Editing an antibody against a Lysinibacillus DUF4183 domain

The target, from a DUF4183 domain-containing protein of Lysinibacillus: MSIINHQSNLSKPFLSIPELNKNEQTLFKIPKKATIFEYYSVSDGYKKIFTNNDSLSGYGEQKIQDTENVSLYNLFINGVLQPSATYKIEDEKLILTTDDVPIKGSPIILQMILI

The starting antibody Fv, heavy and light variable domains: VH: EVQLQESGPSLVKPSQTLSLTCSVTGDPIAIYRWSWIRKFPGNKLEYMGYILDNGSTNYHPSLKSRISITRDTSKNQYYLQLNSVTTEDTATYYCASNDLFVWGAGTTVTVSS VL: DIVLTQSPATLSVTPGDSVSLSCRASQSVDNFLHWYQQKSHESPRLLIKYASSLQSGIPSRFSGSGSGTDFTLSINSVETEDFGMYFCQQLFDDPWTFGGGTKLEIK

Predicted complex (target, then binder):
Amino acid sequence: MSIINHQSNLSKPFLSIPELNKNEQTLFKIPKKATIFEYYSVSDGYKKIFTNNDSLSGYGEQKIQDTENVSLYNLFINGVLQPSATYKIEDEKLILTTDDVPIKGSPIILQMILI
Amino acid sequence: EVQLQESGPSLVKPSQTLSLTCSVTGDPIAIYRWSWIRKFPGNKLEYMGYILDNGSTNYHPSLKSRISITRDTSKNQYYLQLNSVTTEDTATYYCASNDLFVWGAGTTVTVSS
Amino acid sequence: DIVLTQSPATLSVTPGDSVSLSCRASQSVDNFLHWYQQKSHESPRLLIKYASSLQSGIPSRFSGSGSGTDFTLSINSVETEDFGMYFCQQLFDDPWTFGGGTKLEIK
Repeated sequence: MSIINHQSNLSKPFLSIPELNKNEQTLFKIPKKATIFEYYSVSDGYKKIFTNNDSLSGYGEQKIQDTENVSLYNLFINGVLQPSATYKIEDEKLILTTDDVPIKGSPIILQMILI
Repeated sequence: EVQLQESGPSLVKPSQTLSLTCSVTGDPIAIYRWSWIRKFPGNKLEYMGYILDNGSTNYHPSLKSRISITRDTSKNQYYLQLNSVTTEDTATYYCASNDLFVWGAGTTVTVSS
Repeated sequence: DIVLTQSPATLSVTPGDSVSLSCRASQSVDNFLHWYQQKSHESPRLLIKYASSLQSGIPSRFSGSGSGTDFTLSINSVETEDFGMYFCQQLFDDPWTFGGGTKLEIK
């Protein structure tokens, strides 16, 4: 009767459960919470380029984030959501591309949604 | 980082034209608003005028008849021209960005015969 | 023109004191008022934008308050590097104007 070696089965379990990693995350479609950052400024009636120097403090300092880190932008001018074709984000600048300038005193809110 | 530097004469004779240049580095000037500001002896500051991103200008009413602000986007420079100067135009002249809150170092101009 | 009246003209303090600088506008400028610091032989430096928003890189001992016609710049625990000129500036209406300044000096 041949001897069957089972000593490899007596050592630490070969089948340890690995910690979840990036590959396993892609196999399970886990819902992600959105993180929202908001940049606040105000129109002076002339400005079409808004930078982080225009940021208003009051609810924490918020920076304009470039497209590589942001899933979705929403721009509100005086509470009105702007079509994405009317602005662009480049080099941490909010650039209004329409001919019109927001009326002086209009709140400028850039919402940046990260998923 | 955006930087501004004024250049031009430090001495101008009465009735002549004062001409200053602001050289801008860091960003194209065509996308911002740019101004000229002067500081008189005695620490009084005056906004002289500004040029908008579309090239149009706005001047202080007391200077409107003799001031001109222009730009050259290919050189990334903008300019002040103040005609018919008097000794009351003696001041330190600054260029500045209205959008970036950045000022040049300033250049002192004396109007004297 | 909108006239900005700053008071006092000169304020003499000892380092560690807390101070308030006043800027009064001849008509409402809403919150379109900035505060600048200018030390000898330097260009102006922005401290506070839109009445109360602290500029990035400015120490938190600086704060601004007010709206409409009455504005205050406050400095908690003045440090030796804080001595110099302070100007308010309005951008509510053309022409944009500055106040006459307050000199903060060592007592």

The site includes the target's Val42 to Lys47, Ile49 and Thr51, helical Asn53 and Asp54, the loop from Ser55 to Ser57, and Lys93, Lys104 and Gly105. Antibody residues are marked heavy or light and numbered sequentially along each chain; unmarked residues belong to the target. All structures and binding outcomes here are computed, and none is measured. Each variant is built on and compared with the reference, the best design so far, beginning with the starting antibody.

Heavy Tyr32 in CDR-H1 rests against target Lys93, and light Phe32 in CDR-L1 against Ser43, Asp44, Lys104 and Gly105. Should heavy Tyr32→Arg with light Phe32→Met be considered a predicted gain-of-binding variant? No, it is predicted to lose binding, and no reliable pose emerges. Arginine may repel Lys93, and flexible methionine may replace a flat ring poorly, but the pair cannot be separated.

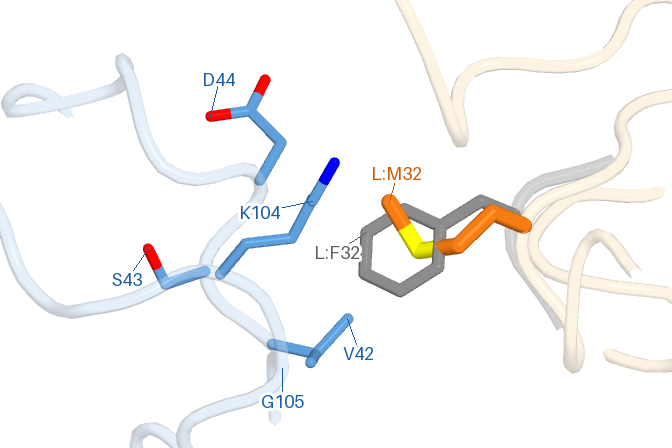
Light Phe32→Met, laid onto the earlier pose, with the old side chain gray, the new one orange, and target Ser43, Asp44, Lys104 and Gly105 blue. The close-ups each come from a single predicted structure, whose polar contacts are dashed; a bond that most other predictions lack is treated as absent in the text.

Light Phe32 lies between the target segments carrying Asp44 and Lys104. What is the predicted effect of light Phe32→Trp on binding? Positive, and this becomes the reference. Tryptophan packs against Asp44 and Lys104, while the backbones of heavy Asp99 and light Leu91 gain hydrogen bonds to Lys47 and Lys104, respectively. The broader ring probably seats the neighbouring loops better.

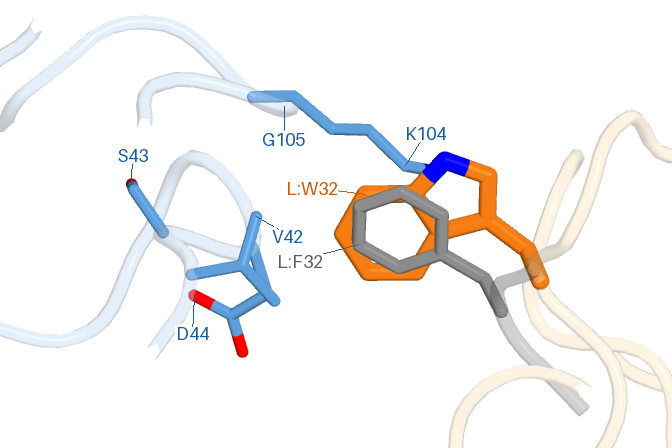
Light Phe32→Trp beside target Ser43, Asp44, Lys104 and Gly105.

Light Lys49, a framework residue, hydrogen-bonds to the backbone of target Asn53 and Ser55 and lies against Asp54. Is light Lys49→Tyr predicted to weaken or strengthen the grip? It greatly weakens the predicted grip, leaving no dependable pose. A slender, positive side chain likely suits these backbone oxygens and the nearby acid better than a neutral ring does.

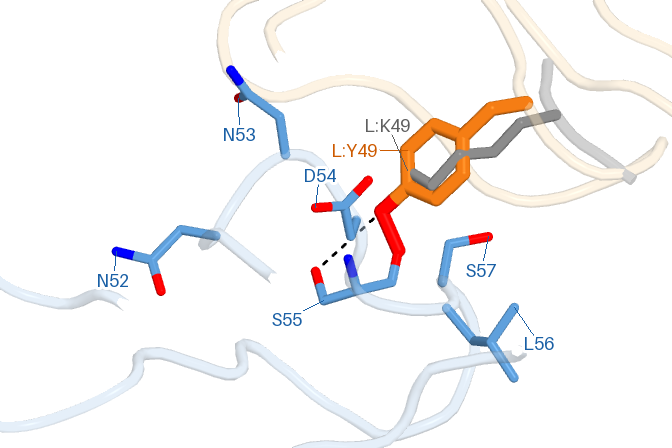
Light Lys49→Tyr near target Asn53, Asp54, Ser55 and Leu56.

Heavy Ala30 in CDR-H1 has no lasting target contact, while light Lys49 holds the Asn53 to Ser55 stretch. Predicted gain, loss or no change from heavy Ala30→Thr with light Lys49→Tyr? A large loss, again without a trustworthy pose. The tyrosine does this much on its own, so the result says little about the threonine.

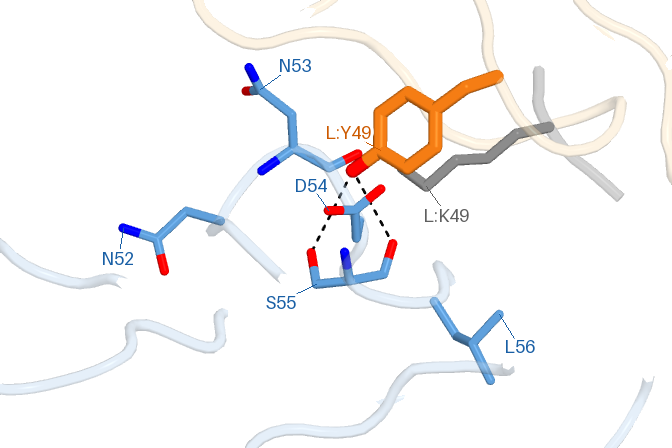
Light Lys49→Tyr with target Asn52 through Leu56.

Light Leu54 in CDR-L2 bonds to target Ser57 through its own backbone. Does light Leu54→Asp count as a predicted gain of binding? No, predicted binding falls. The hydrogen bond survives and aspartate adds packing against Ser57, so the contacts do not explain the loss.

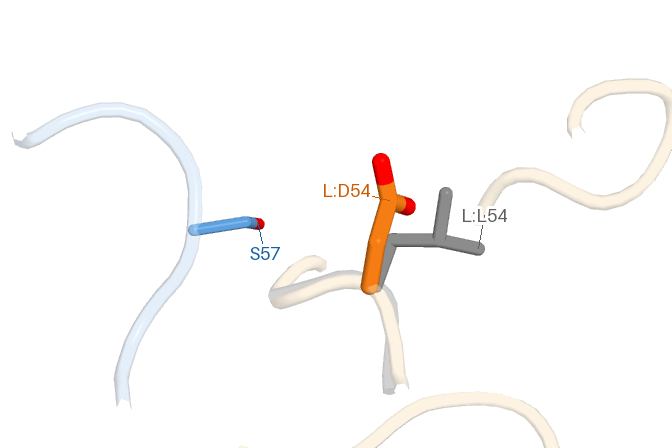
Light Leu54→Asp beside target Ser57.

Light Tyr50 in CDR-L2 covers target Val42 and Leu56. What is the computed effect of light Tyr50→His? Negative. Histidine reaches the same two residues, but its smaller, more polar ring is probably a poorer cover for this hydrophobic patch.

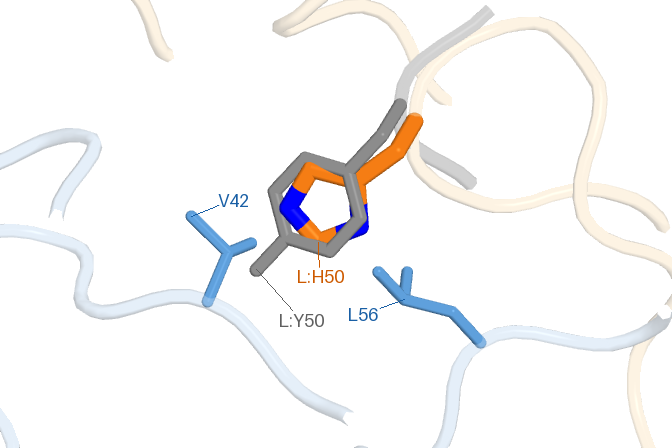
Light Tyr50→His against target Val42 and Leu56.

Heavy Ala30 makes no regular contact, and light Phe92 in CDR-L3 bonds to target Lys104 through its backbone. Would heavy Ala30→Thr with light Phe92→Gln weaken or strengthen the modelled grip? They strengthen it, and both edits enter the reference. Light Gln92 keeps the backbone bond, heavy Thr30 still has no steady partner, and heavy Asp99 loses its salt bridge to Lys47. These contacts do not account for the gain, and neither edit can claim it alone.

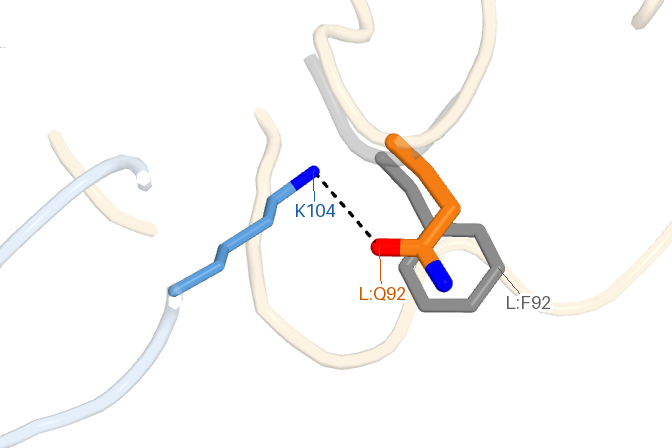
Light Phe92→Gln beside target Lys104.

Light Lys49 meets target Asn53 to Ser55, and the backbone of light Leu91 in CDR-L3 bonds to Lys104. Is gain, loss or no change expected from light Lys49→Tyr with light Leu91→Asn? Loss. Light Asn91 keeps its bond. The tyrosine packs on Asp54 and Ser55 and bonds to the Ser55 backbone, but the bond to Asn53 goes, as does one from light Ser53 to Ser57. Its earlier showing makes tyrosine the likelier cause.

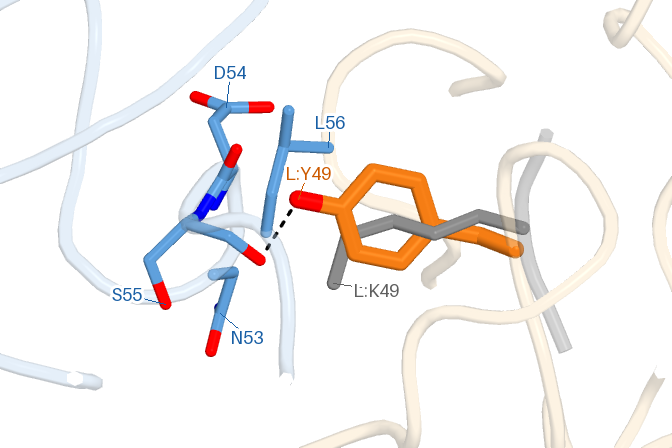
Light Lys49→Tyr among target Asn53, Asp54, Ser55 and Leu56.

Heavy Ser56 in CDR-H2 has no stable target contact, whereas light Lys49 bonds to the Asn53 and Ser55 backbone. Should heavy Ser56→Thr with light Lys49→Tyr be expected to gain binding? No, it loses predicted binding. Heavy Thr56 finds no partner, and light Ser53 again drops a bond to Ser57. This time tyrosine keeps both backbone bonds, suggesting that lysine's charge or shape matters beyond hydrogen bonding.

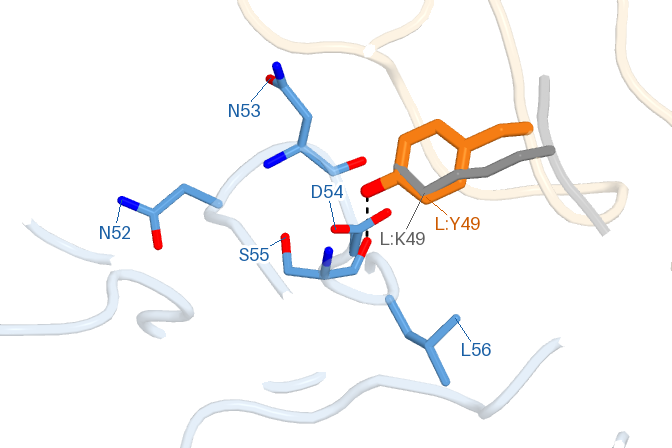
Light Lys49→Tyr alongside target Asn52 through Leu56.

Heavy Arg33 in CDR-H1 forms a salt bridge with target Asp44 and leans on Tyr46. What is the predicted effect of heavy Arg33→Glu? Strongly negative, with no convincing pose. Reversing the charge probably turns attraction to Asp44 into repulsion, and the shorter side chain may also cover Tyr46 less well.

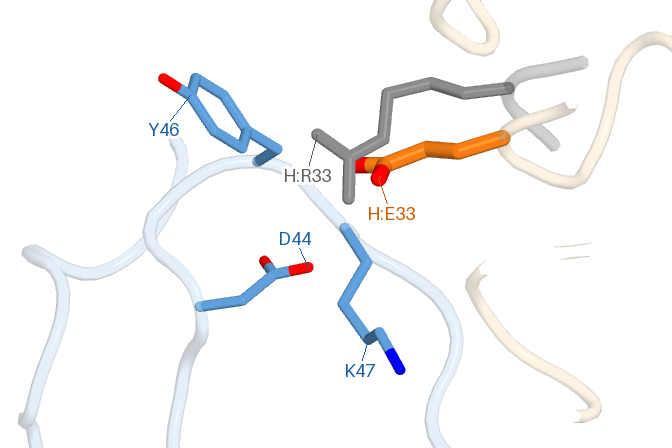
Heavy Arg33→Glu near target Asp44, Tyr46 and Lys47.

Heavy Asp99 in CDR-H3 sits near target Asp44, touches Lys47 and bonds to it through its own backbone; light Tyr50 covers Val42 and Leu56. Do heavy Asp99→Arg and light Tyr50→Ser together loosen or tighten the predicted grip? They loosen it greatly, and no pose is settled on. Serine would leave the hydrophobic patch bare, and arginine may repel Lys47; either or both could be responsible.

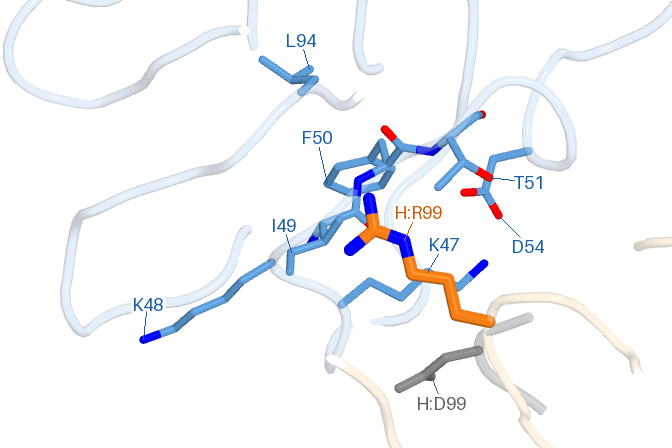
Heavy Asp99→Arg, laid onto the earlier pose, near target Lys47, Ile49, Thr51 and Asp54.

Heavy Asp27 in CDR-H1 pairs with target Lys93, and the light Leu54 backbone bonds to Ser57. Computed gain, loss or no change from heavy Asp27→Glu with light Leu54→Ile? Essentially no change, so the reference stays. Both interactions persist, as might be expected when each edit preserves its side chain's character.

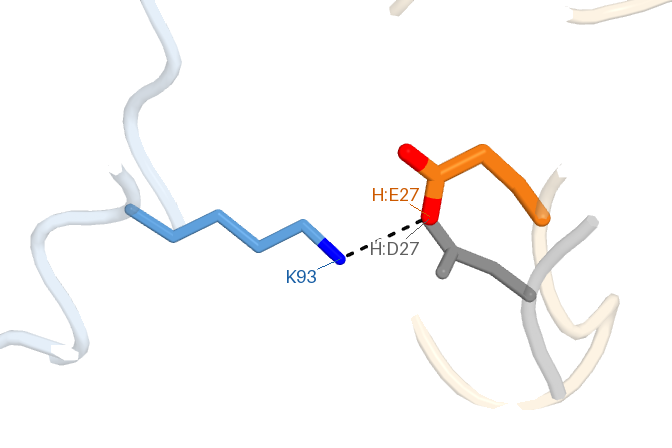
Heavy Asp27→Glu beside target Lys93.

Light Leu54 offers target Ser57 only its backbone. Is light Leu54→Ile alone a predicted gain-of-binding variant? No, predicted binding is about neutral. The bond remains. Since isoleucine is tolerated and aspartate is not, a hydrophobic side chain may help support this loop.

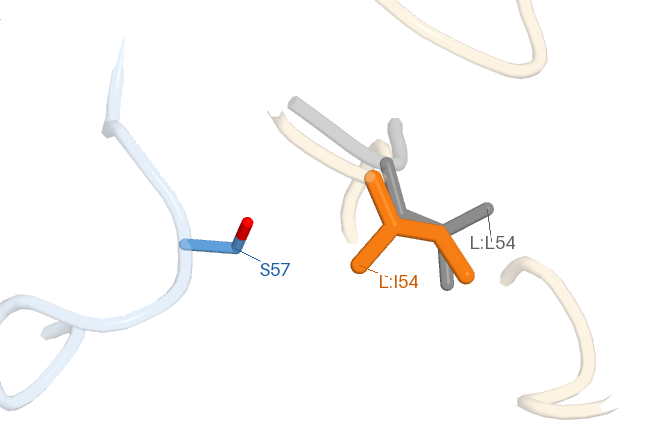
Light Leu54→Ile beside target Ser57.

Light Lys49 contacts target Asn53 to Ser55, and light Ser53 in CDR-L2 bonds to both the backbone and side chain of Ser57. How do light Lys49→Tyr and light Ser53→Trp affect predicted binding? Negatively. Tyrosine packs on Asp54 and Leu56, and tryptophan on Leu56, Ser57 and Gly58. Both positions lose their hydrogen bonds, as does light Leu54, although heavy Asp99 regains its salt bridge to Lys47. Bulk seems a poor trade for those bonds, but tryptophan's share of the loss is unknown.

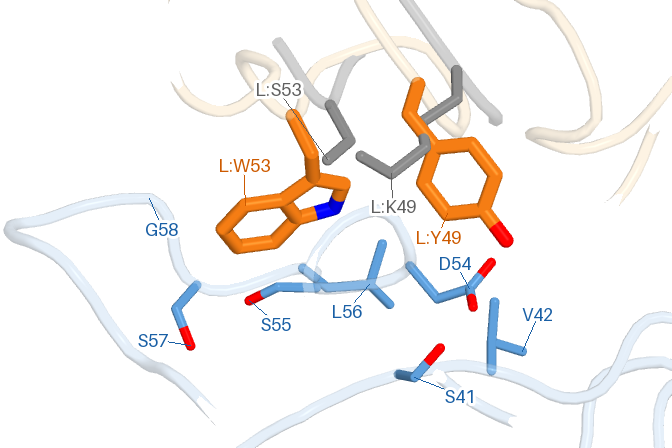
Light Lys49→Tyr and light Ser53→Trp along target Asp54 through Gly58.

Heavy Asp27 makes a salt bridge with target Lys93. Does heavy Asp27→Glu alone weaken or strengthen the modelled grip? Neither, it is essentially unchanged. The bridge holds, while light Lys49 slips off Asp54. Flexible Lys93 can apparently meet an acid of either length.

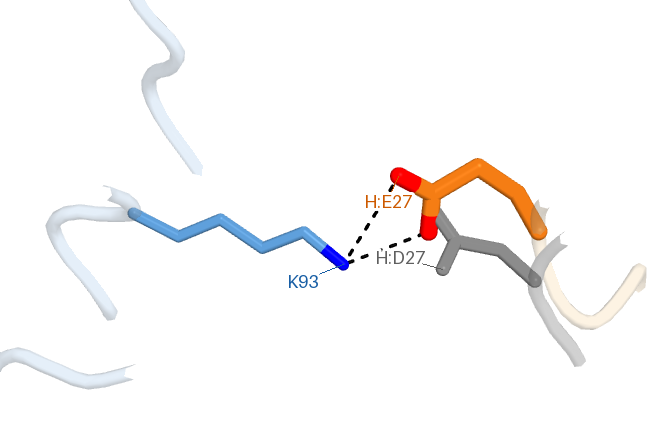
Heavy Asp27→Glu with target Lys93.

The backbone of light Leu91 bonds to target Lys104. Predicted gain, loss or no change from light Leu91→Asn alone? No real change, and the edit is not kept. Asparagine only grazes Lys104 and light Lys49 leaves Asp54, but heavy Asp53 gains a hydrogen bond and packing with Tyr46, and light Trp32 reaches Ser43. These shifts may cancel out. The result also points to light Tyr49 as the cause of the loss when the two were paired.

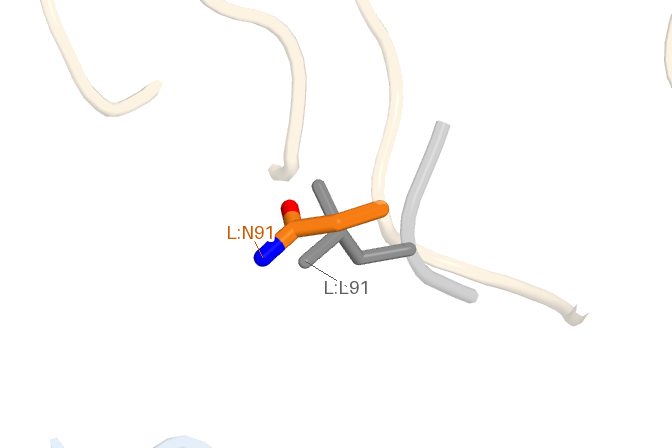
Light Leu91→Asn, with no target residue near enough to draw.

Neither heavy Trp34 in CDR-H1 nor heavy Ser56 in CDR-H2 steadily touches the target. Should heavy Trp34→Ile with heavy Ser56→Thr be considered a predicted gain? Yes, it gains predicted binding and becomes the reference. Neither new residue makes a steady contact, but CDR-H1 meets the target differently. Heavy Thr30 reaches Lys93, and heavy Tyr32 packs against and hydrogen-bonds to Asp44. Heavy Ile31 and heavy Tyr32 leave Ile49, and heavy Arg33 loses its bridge to Asp44. The benefit is probably indirect and cannot be assigned to one edit.

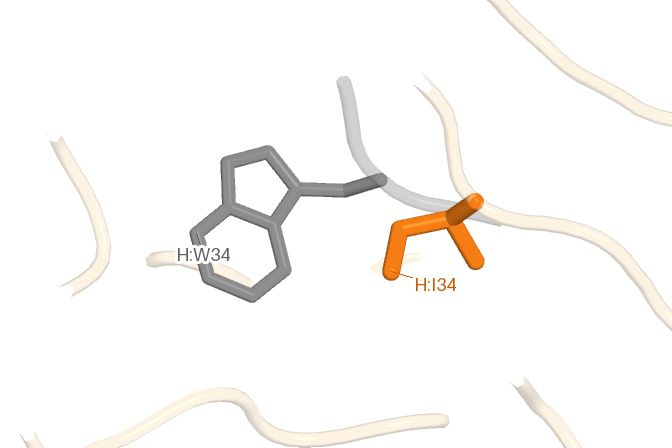
Heavy Trp34→Ile, with no target residue close enough to show.

Heavy Ile29 in CDR-H1 just brushes target Ile49, while light Trp32 packs against Asp44 and Lys104. What is the computed effect of heavy Ile29→Trp with light Trp32→Gln? Strongly negative, and the pose becomes uncertain. Glutamine gives up the ring that helped earlier, and the added tryptophan may crowd CDR-H1, though their effects are not separated.

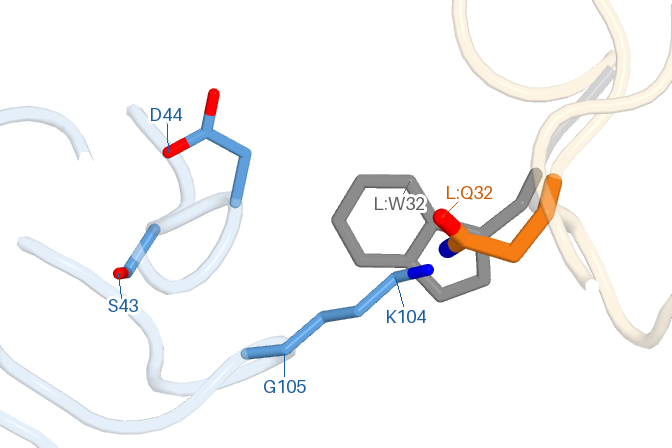
Light Trp32→Gln, laid onto the earlier pose, near target Ser43, Asp44, Lys104 and Gly105.

The best design carries heavy Ala30→Thr, heavy Trp34→Ile, heavy Ser56→Thr, light Phe32→Trp and light Phe92→Gln. Its predicted binding is far better than that of the start, with moderate confidence in the modelled interface.

Its sequence: VH: EVQLQESGPSLVKPSQTLSLTCSVTGDPITIYRISWIRKFPGNKLEYMGYILDNGTTNYHPSLKSRISITRDTSKNQYYLQLNSVTTEDTATYYCASNDLFVWGAGTTVTVSS VL: DIVLTQSPATLSVTPGDSVSLSCRASQSVDNWLHWYQQKSHESPRLLIKYASSLQSGIPSRFSGSGSGTDFTLSINSVETEDFGMYFCQQLQDDPWTFGGGTKLEIK

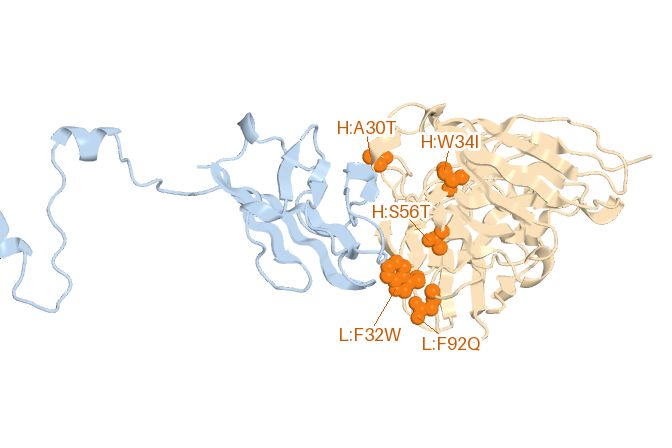
The whole final complex, with the target pale blue, the antibody pale orange, and side chains that differ from the start as orange spheres.

On the light chain, the predictions favor a broad aromatic at 32, with tryptophan against target Asp44 and Lys104, and tyrosine at 50 over Val42 and Leu56. They favor lysine at 49 for the Asn53 to Ser55 stretch. Serine at 53 supplies hydrogen bonds to Ser57, and leucine or isoleucine suits 54. Light 91 and light 92 hold Lys104 through their backbones and can accept polar side chains.

On the heavy chain, either acid at 27 pairs with target Lys93, while Tyr32 and Arg33 meet the Asp44 and Tyr46 region. The favored design also has Thr30, Ile34 and Thr56, each gained as part of a pair.

The predictions argue against tyrosine at light 49, histidine at light 50, aspartate at light 54 and glutamate at heavy 33. Removing the ring at light 32 or shrinking light 50 to serine also looks risky, though these are tried only alongside other edits.